Recognition of a glutaredoxin family protein by a nanobody

The site on this glutaredoxin family protein posed a problem of mixed chemistry. Along a strand and the loop that followed it, aromatic rings lay among carboxylates, with arginines nearby. A binder covering such a surface had to bury nonpolar groups while compensating polar ones for the water they lost.

Target sequence: MTLYGRPGCHLCDDARDIVRRIHAEVPFHLQDVDIESDDALHKRYLERIPVLVLDGEELYDFFVDEADLRARLSTAPNHYSPGLG

Starting nanobody: QVQLVESGGGLVQAGGSLRLSCAASGFTDPIYYMAWFRRAPGKEREFVAAILWSSGPTYYADSVKGRFTISRDHAKNTVSLQMNSLRPEDTAVYYCAARTRLSGGSGGLSRIFYWGQGTRVTVSA

Predicted structure:
Amino acid sequence: MTLYGRPGCHLCDDARDIVRRIHAEVPFHLQDVDIESDDALHKRYLERIPVLVLDGEELYDFFVDEADLRARLSTAPNHYSPGLG
Amino acid sequence: QVQLVESGGGLVQAGGSLRLSCAASGFTDPIYYMAWFRRAPGKEREFVAAILWSSGPTYYADSVKGRFTISRDHAKNTVSLQMNSLRPEDTAVYYCAARTRLSGGSGGLSRIFYWGQGTRVTVSA
């Protein structure tokens, strides 16, 4: 799971809080990516952040629907790491 | 033909109220959220409020929390913005916006972000 955003982005902070609440209960890999670190990312996402990508699909922008994300993670167990290390 | 049509803008005294409405039509994909943005003269477009269309959670910019209320009417396919305790700094063109999901596959975001034409709100001192 990848969250694209930047520092000083209020909506990105809201999205991050939702994702962290779920991550405390459901194991998955989380990447928090600053779009200002790469010109191609900046061009792609600047007016769209935050954007949450799961398994290569952009599922949410601006607002993360917590209930929808929890449901998707419950029905797609291949999002888990193959074992707890 | 997807259309977002705003109404309810106008001139109002500081401390007054206005109610904006946005009628949505022509969508073939399910709506994920509807939102209000605004652009003041010489500034970038900024987020005001949003509502997730099916589930109902609402979101507000800090500058409008406690003064503005977003609501939806599924029967009329409209979103509304009740604006109370208006200030001169709320003067802007207000835009209705929508994001849809693809109806097939995993239900990821569609590539199109829809905008209305805008309605002007002027708040006089």

All structures and effects on binding described here came from a structure prediction model, and are presumably reasonable estimates rather than measurements. Residues are numbered sequentially along each chain, not by an antibody scheme.

At the start, the nanobody's CDR1 and CDR2 loops, helped by framework Phe47, gathered around target residues Tyr60 to Asp65, while CDR3 ran along the target strand from Glu57 to Asp61. Each mutant of the nanobody was made from, and compared with, the best design up to that point, called the template.

1. The mutant Tyr33Val, Leu52Tyr, Tyr59Trp ranked lower than the starting template. Tyr33 of CDR1 had hydrogen-bonded to target Asp61 and rested against Phe62 and Phe63, while in CDR2 Leu52 had met target Asp65 and Tyr59 target Phe63. Valine could not supply that hydrogen bond, and the larger rings may have crowded the target loop, but no reliable pose emerged to show this.

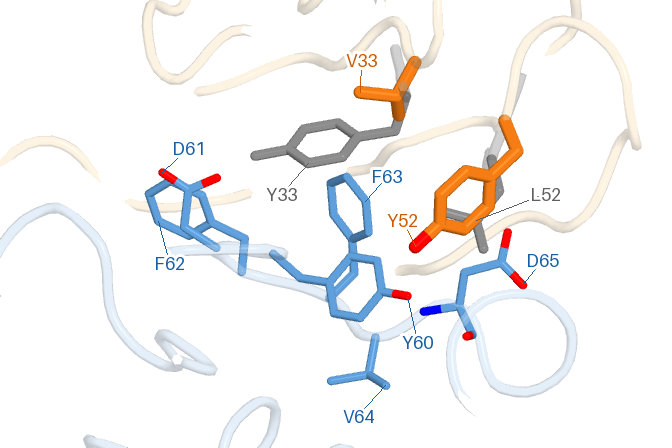
Leu52Tyr and Tyr33Val beside target Tyr60 to Asp65, with old side chains in gray, new ones in orange and target residues in blue. Each close-up shows one of several predicted models, with close polar atoms joined by dashes; the discussion ignores those that don't recur across predictions.

2. Tyr33Lys, Ser55Arg and Gly107Ser together came out behind in the prediction. They removed the ring lying against the target's phenylalanines and the CDR2 hydroxyl bonded to target Asp65; Gly107 of CDR3 had only grazed target Arg72. The mutant could not be placed with confidence, which suggested that positive charge near carboxylates was not sufficient in itself.

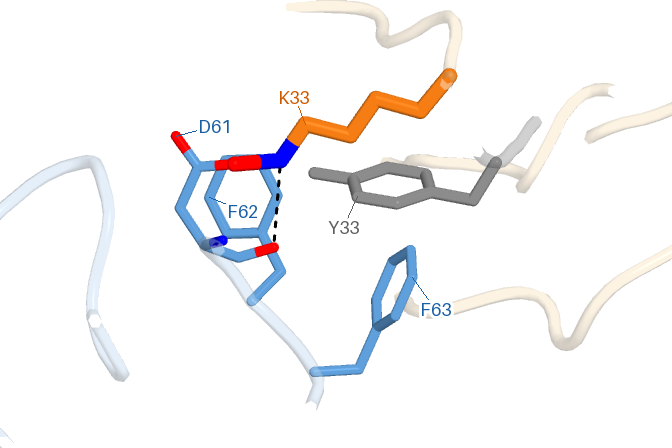
Tyr33Lys with target Asp61, Phe62 and Phe63.

3. With Ser55Lys, Tyr59Gly and Gly107Glu, the nanobody was expected to be a weaker binder, and the starting design remained the template. Glycine left nothing to cover target Phe63 where Tyr59 had been, and the serine bonded to target Asp65 was again removed. Either loss could have mattered, but the new pose was too uncertain to interpret.

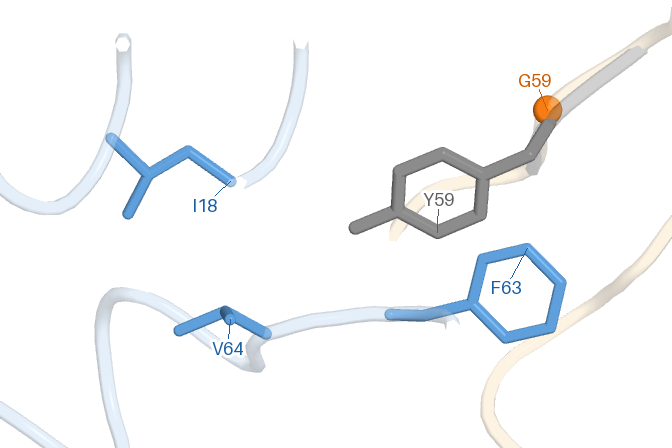
Tyr59Gly, laid onto the template's pose, with target Ile18, Phe63 and Val64.

4. Leu52Ile, Leu102Arg and Gly107Ser gave a mutant that ranked far higher and became the template. Ile52 kept the contact with target Asp65 and also reached Phe63, perhaps because its earlier branching suited the space beside the ring. In CDR3, Arg102 formed a salt bridge with target Glu57 where leucine had lacked a steady partner, and the Ser107 backbone hydrogen-bonded to target Arg72. Elsewhere, binder Phe47 gained target Phe62, binder Tyr59 gained target Val64, and binder Tyr32 exchanged its hydrogen bonds to the target backbone for one to Asp65. No single replacement could be given the credit.

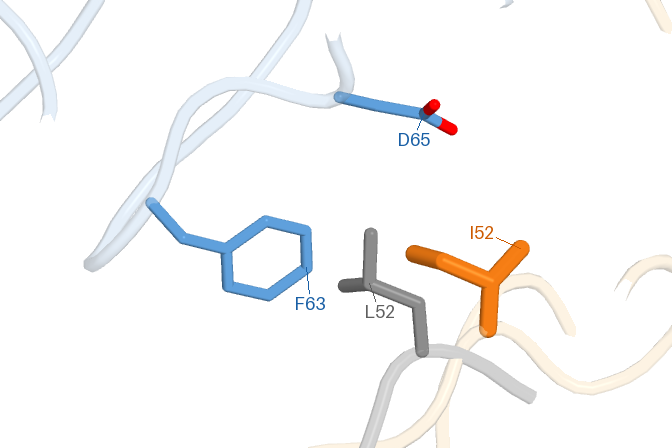
Leu52Ile with target Phe63 and Asp65.

5. On introducing Tyr33Asn, Arg99Glu and Phe113Thr, the modelled interface improved, and all three were carried into the template. The local contacts did not explain this. Asn33 lost the tyrosine's hydrogen bond to target Asp61 and scarcely reached Phe63, Glu99 gave up a salt bridge to Asp61, and Thr113 left target Phe62. The recent bonds from binder Arg102 and Ser107 also vanished. However, binder Leu109 gained a backbone hydrogen bond to target Glu57, and binder Arg111 bonded to the backbone of target Glu58, so CDR3 may have settled better along the strand. Relief of repulsion was a doubtful explanation, since Arg111 now lay near target Arg48, as Arg99 had.

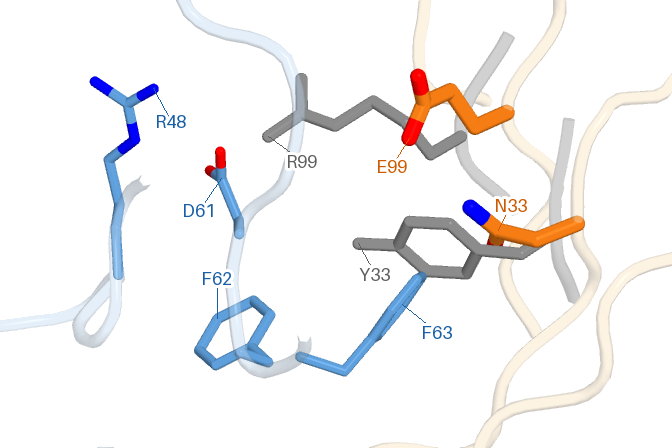
Tyr33Asn and Arg99Glu with target Arg48, Asp61, Phe62 and Phe63.

6. The combination Tyr59Met, Gly108Phe, Arg111Asp was expected to reduce affinity greatly. In the template, Tyr59 lay against target Phe63 and Val64 and hydrogen-bonded to the Val64 backbone, Arg111 paired with target Asp61, and Gly108 just brushed target Glu57. Methionine lacked the hydroxyl, and aspartate would have faced an acidic strand with the same charge. Both were plausible reasons why no dependable pose was found.

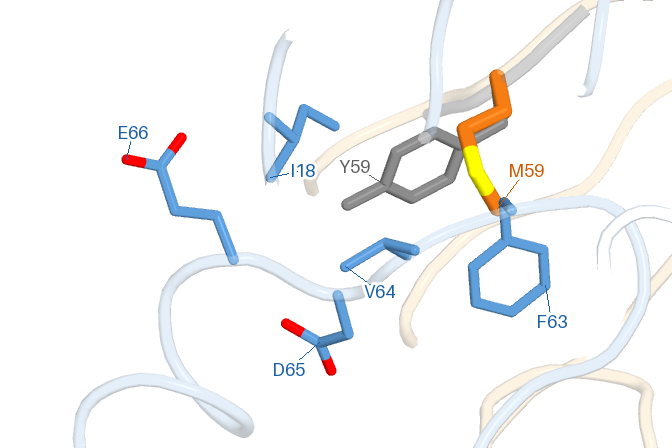
Tyr59Met, laid onto the template's pose, with target Ile18 and Phe63 to Glu66.

7. The mutant carrying Tyr32His, Tyr59Trp and Leu109Tyr ranked far lower. His32 in CDR1 kept none of the tyrosine's contacts with target Tyr60 and Asp65. Trp59 still covered target Phe63 but lost both packing and hydrogen bonding at Val64. Tyr109 merely skimmed target Glu57 and Glu58, without the leucine's backbone bond or its contact with target Leu59. Binder Arg111 gained a contact with target Tyr60, but overall the new rings appeared to fit less precisely than the side chains they displaced.

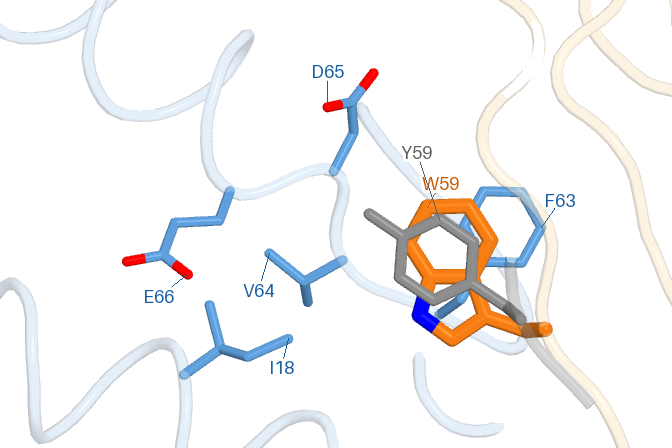
Tyr59Trp with target Ile18 and Phe63 to Glu66.

8. Tyr59Arg, Gly108Arg and Arg111Leu left the nanobody far behind in the prediction. Leu111 could reproduce neither the salt bridge to target Asp61 nor the side-chain bond to the Glu58 backbone, and Arg59 put a flexible, charged chain where a ring had covered target Phe63 and Val64. With the pose undetermined, any pairing of Arg108 with target Glu57 remained speculative.

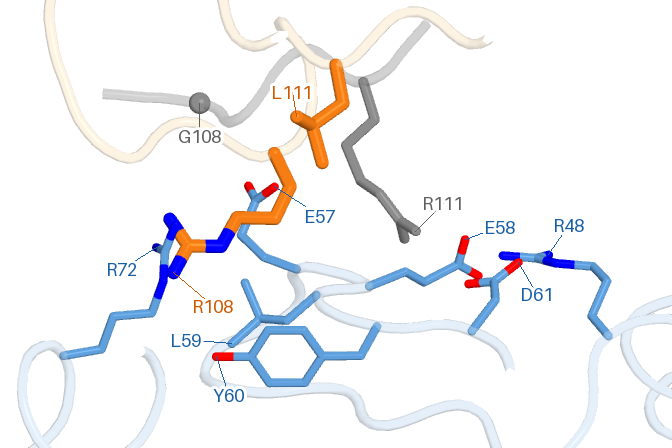
Gly108Arg and Arg111Leu, laid onto the template's pose, with target Arg48, Glu57 to Asp61 and Arg72.

9. After Asn33Asp, Ile52Asn and Arg101Trp, the modelled interface deteriorated sharply, and no convincing complex was obtained. Arg101 of CDR3 had hydrogen-bonded to the backbone of target Leu59, a reach that a rigid indole might not match. The other replacements brought a charge and a polar amide toward target Phe63, probably poor company for a phenyl ring that isoleucine had helped to cover.

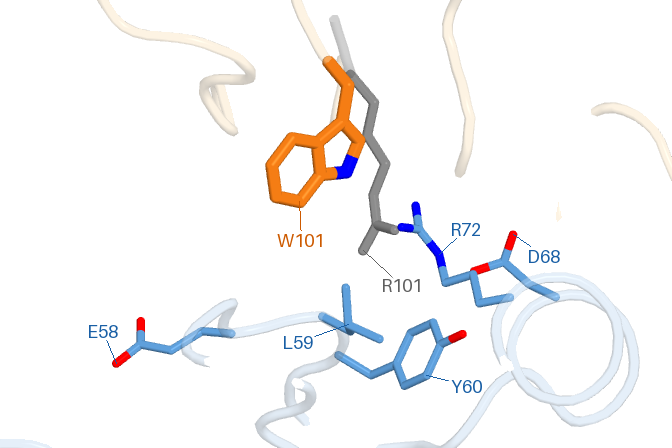
Arg101Trp, laid onto the template's pose, with target Glu58 to Tyr60, Asp68 and Arg72.

10. Arg101Leu, Gly108Ala and Arg111Lys were expected to make a much weaker binder. Leu101 lost the bond to the target Leu59 backbone and found no steady partner, while Ala108, like glycine, hardly met target Glu57. Lys111 bonded to the Leu59 backbone but surrendered the arginine's contacts with target Glu58 and Asp61. Since its charge was conserved, this hinted that the broad guanidinium group, able to donate hydrogen bonds in several directions, mattered at position 111, although the loss at 101 could have contributed as much.

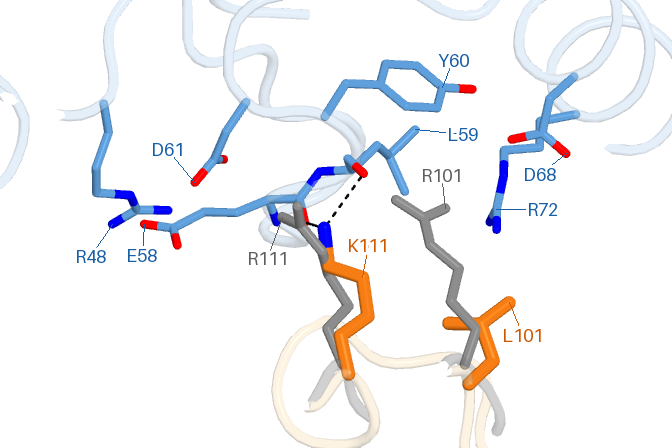
Arg111Lys and Arg101Leu with target Arg48, Glu58 to Asp61, Asp68 and Arg72.

11. The mutant Ile52Lys, Arg101Asn, Gly108Arg came out far behind the template in the prediction. Lysine placed a charge where Ile52 had lain against target Phe63 and Asp65, and Asn101 was probably too short to reach the target Leu59 backbone. No trustworthy pose showed whether either new cation found a carboxylate.

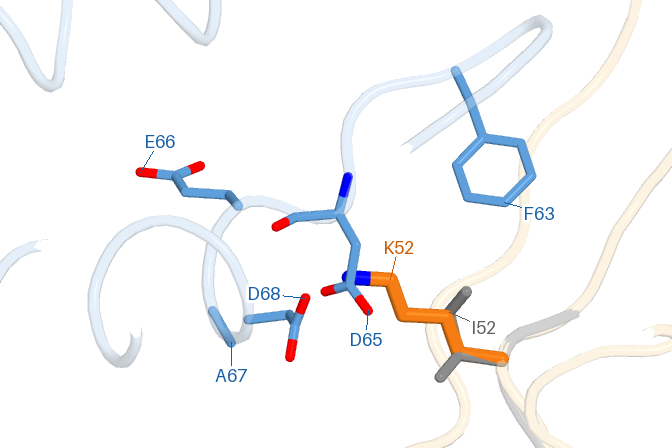
Ile52Lys, laid onto the template's pose, with target Phe63 and Asp65 to Asp68.

12. Ile52Val, Tyr59Phe and Leu109Val together ranked far lower. The valines shortened the side chains that had touched target Phe63 and Leu59 respectively, and phenylalanine lacked the hydroxyl available to bond with the target Val64 backbone. That such small deletions left no well-defined complex suggested a close fit in the template, though their separate costs were unknown.

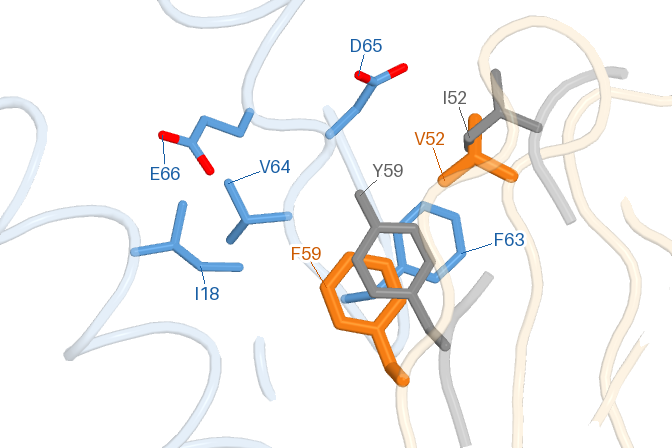
Tyr59Phe and Ile52Val with target Ile18 and Phe63 to Glu66.

13. For Tyr32Met, Arg101Gly and Arg111His, the expected result was a large reduction in affinity. The original side chains had all made hydrogen bonds, to target Asp65 and to the backbones of target Leu59 and Glu58 respectively. Methionine and glycine offered no side-chain donor, and histidine, short and mostly neutral, was an unlikely substitute in the salt bridge to target Asp61. The mutant's own contacts could not be established.

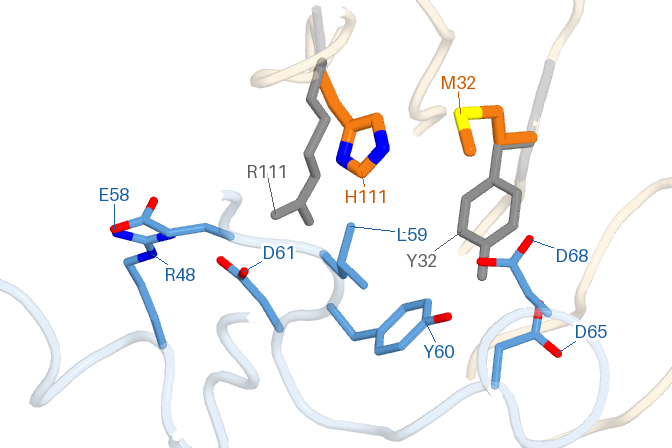
Arg111His and Tyr32Met, laid onto the template's pose, with target Arg48, Glu58 to Asp61, Asp65 and Asp68.

14. With Asn33Tyr, Gly108Arg and Ser110Thr, the mutant ranked about level with the template, which was retained. The restored Tyr33 lay against target Phe63, while binder Tyr32 lost its contact with target Tyr60, possibly an even exchange. Arg108 only brushed target Glu57, and position 110 still had no steady partner. This tolerance suggested that the setbacks of mutants 8 and 11 arose mainly from the replacements accompanying Gly108Arg.

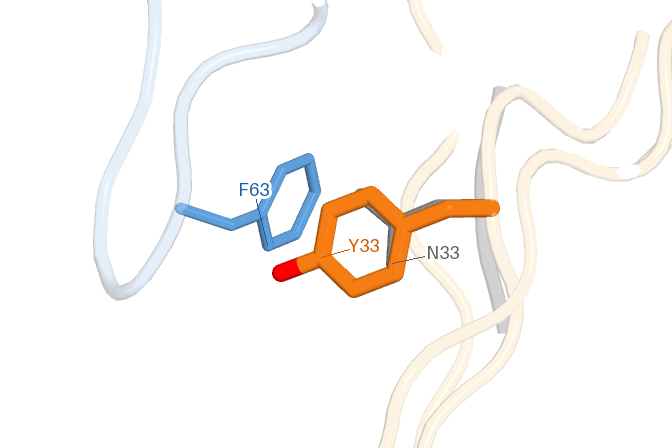
Asn33Tyr with target Phe63.

15. Tyr32Leu, Asn33Leu and Ala50Ile caused the modelled interface to deteriorate severely. Leu32 had no hydroxyl for target Asp65 and no ring for target Tyr60. The methyl group of Ala50 in CDR2 had already touched target Phe63, so isoleucine may have overfilled that space, although there was no reliable pose in which to check.

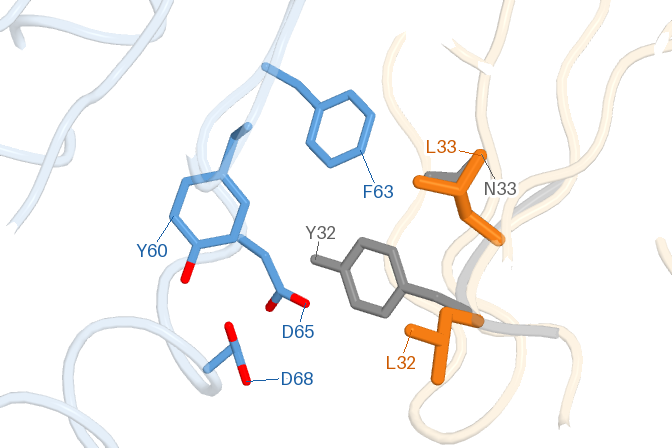
Tyr32Leu and Asn33Leu, laid onto the template's pose, with target Tyr60, Phe63, Asp65 and Asp68.

16. The mutant Ala50Leu, Arg101Leu, Arg111Tyr ranked far lower, and was modelled on a different part of the target. Leu50 lay against target Pro27, Pro77 and Tyr80, and Leu101 grazed target His23. Tyr111 met target His23 and His29, hydrogen-bonding to His23 and the Leu30 backbone. Added bulk beside target Phe63, together with removal of the arginines that held the strand, had probably disfavored the original arrangement.

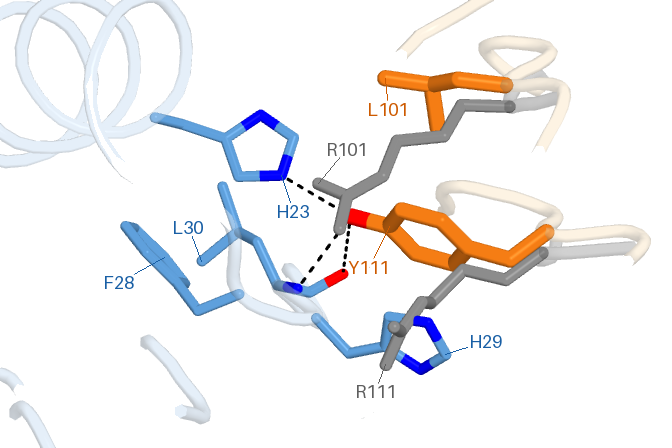
Arg111Tyr and Arg101Leu, with the template laid onto the new pose, beside target His23, Phe28, His29 and Leu30.

The best design overall was mutant 5, which carried Tyr33Asn, Leu52Ile, Arg99Glu, Leu102Arg, Gly107Ser and Phe113Thr. It ranked far higher than the starting nanobody, and its interface was predicted with confidence.

Final nanobody: QVQLVESGGGLVQAGGSLRLSCAASGFTDPIYNMAWFRRAPGKEREFVAAIIWSSGPTYYADSVKGRFTISRDHAKNTVSLQMNSLRPEDTAVYYCAAETRRSGGSSGLSRITYWGQGTRVTVSA

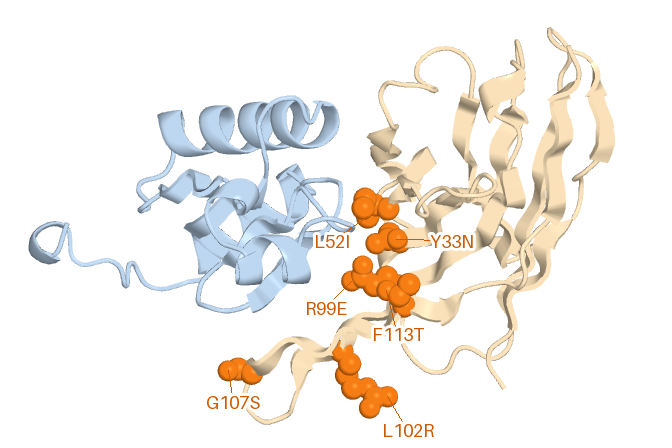
The whole final complex, with the target in pale blue, the nanobody in pale orange and side chains that differed from the start as orange spheres.

The predictions favored, first, a closely fitted nonpolar surface around the target's phenylalanines. A small Ala50, a branched Ile52 and Tyr59 surrounded target Phe63, while framework Phe37 and Phe47 met target Phe62. Tyrosines suited binder positions 32 and 59, where they combined packing with hydrogen bonds to target Asp65 and the Val64 backbone. At the periphery, framework Lys65 paired with target Asp14.

They favored, second, a CDR3 fastened to the target strand, with Arg101 on the backbone of target Leu59, Leu109 along target Glu57 and Leu59, and Arg111 spanning target Glu58 and Asp61. Binder positions 33, 108 and 110 allowed some variety. The changes to avoid, inferred throughout from replacements made in groups, were extra bulk at 50, polar side chains at 52, loss of the tyrosine at 32 or 59, reshaping of Leu109, and removal of the arginine at 101 or 111, even with lysine standing in at 111.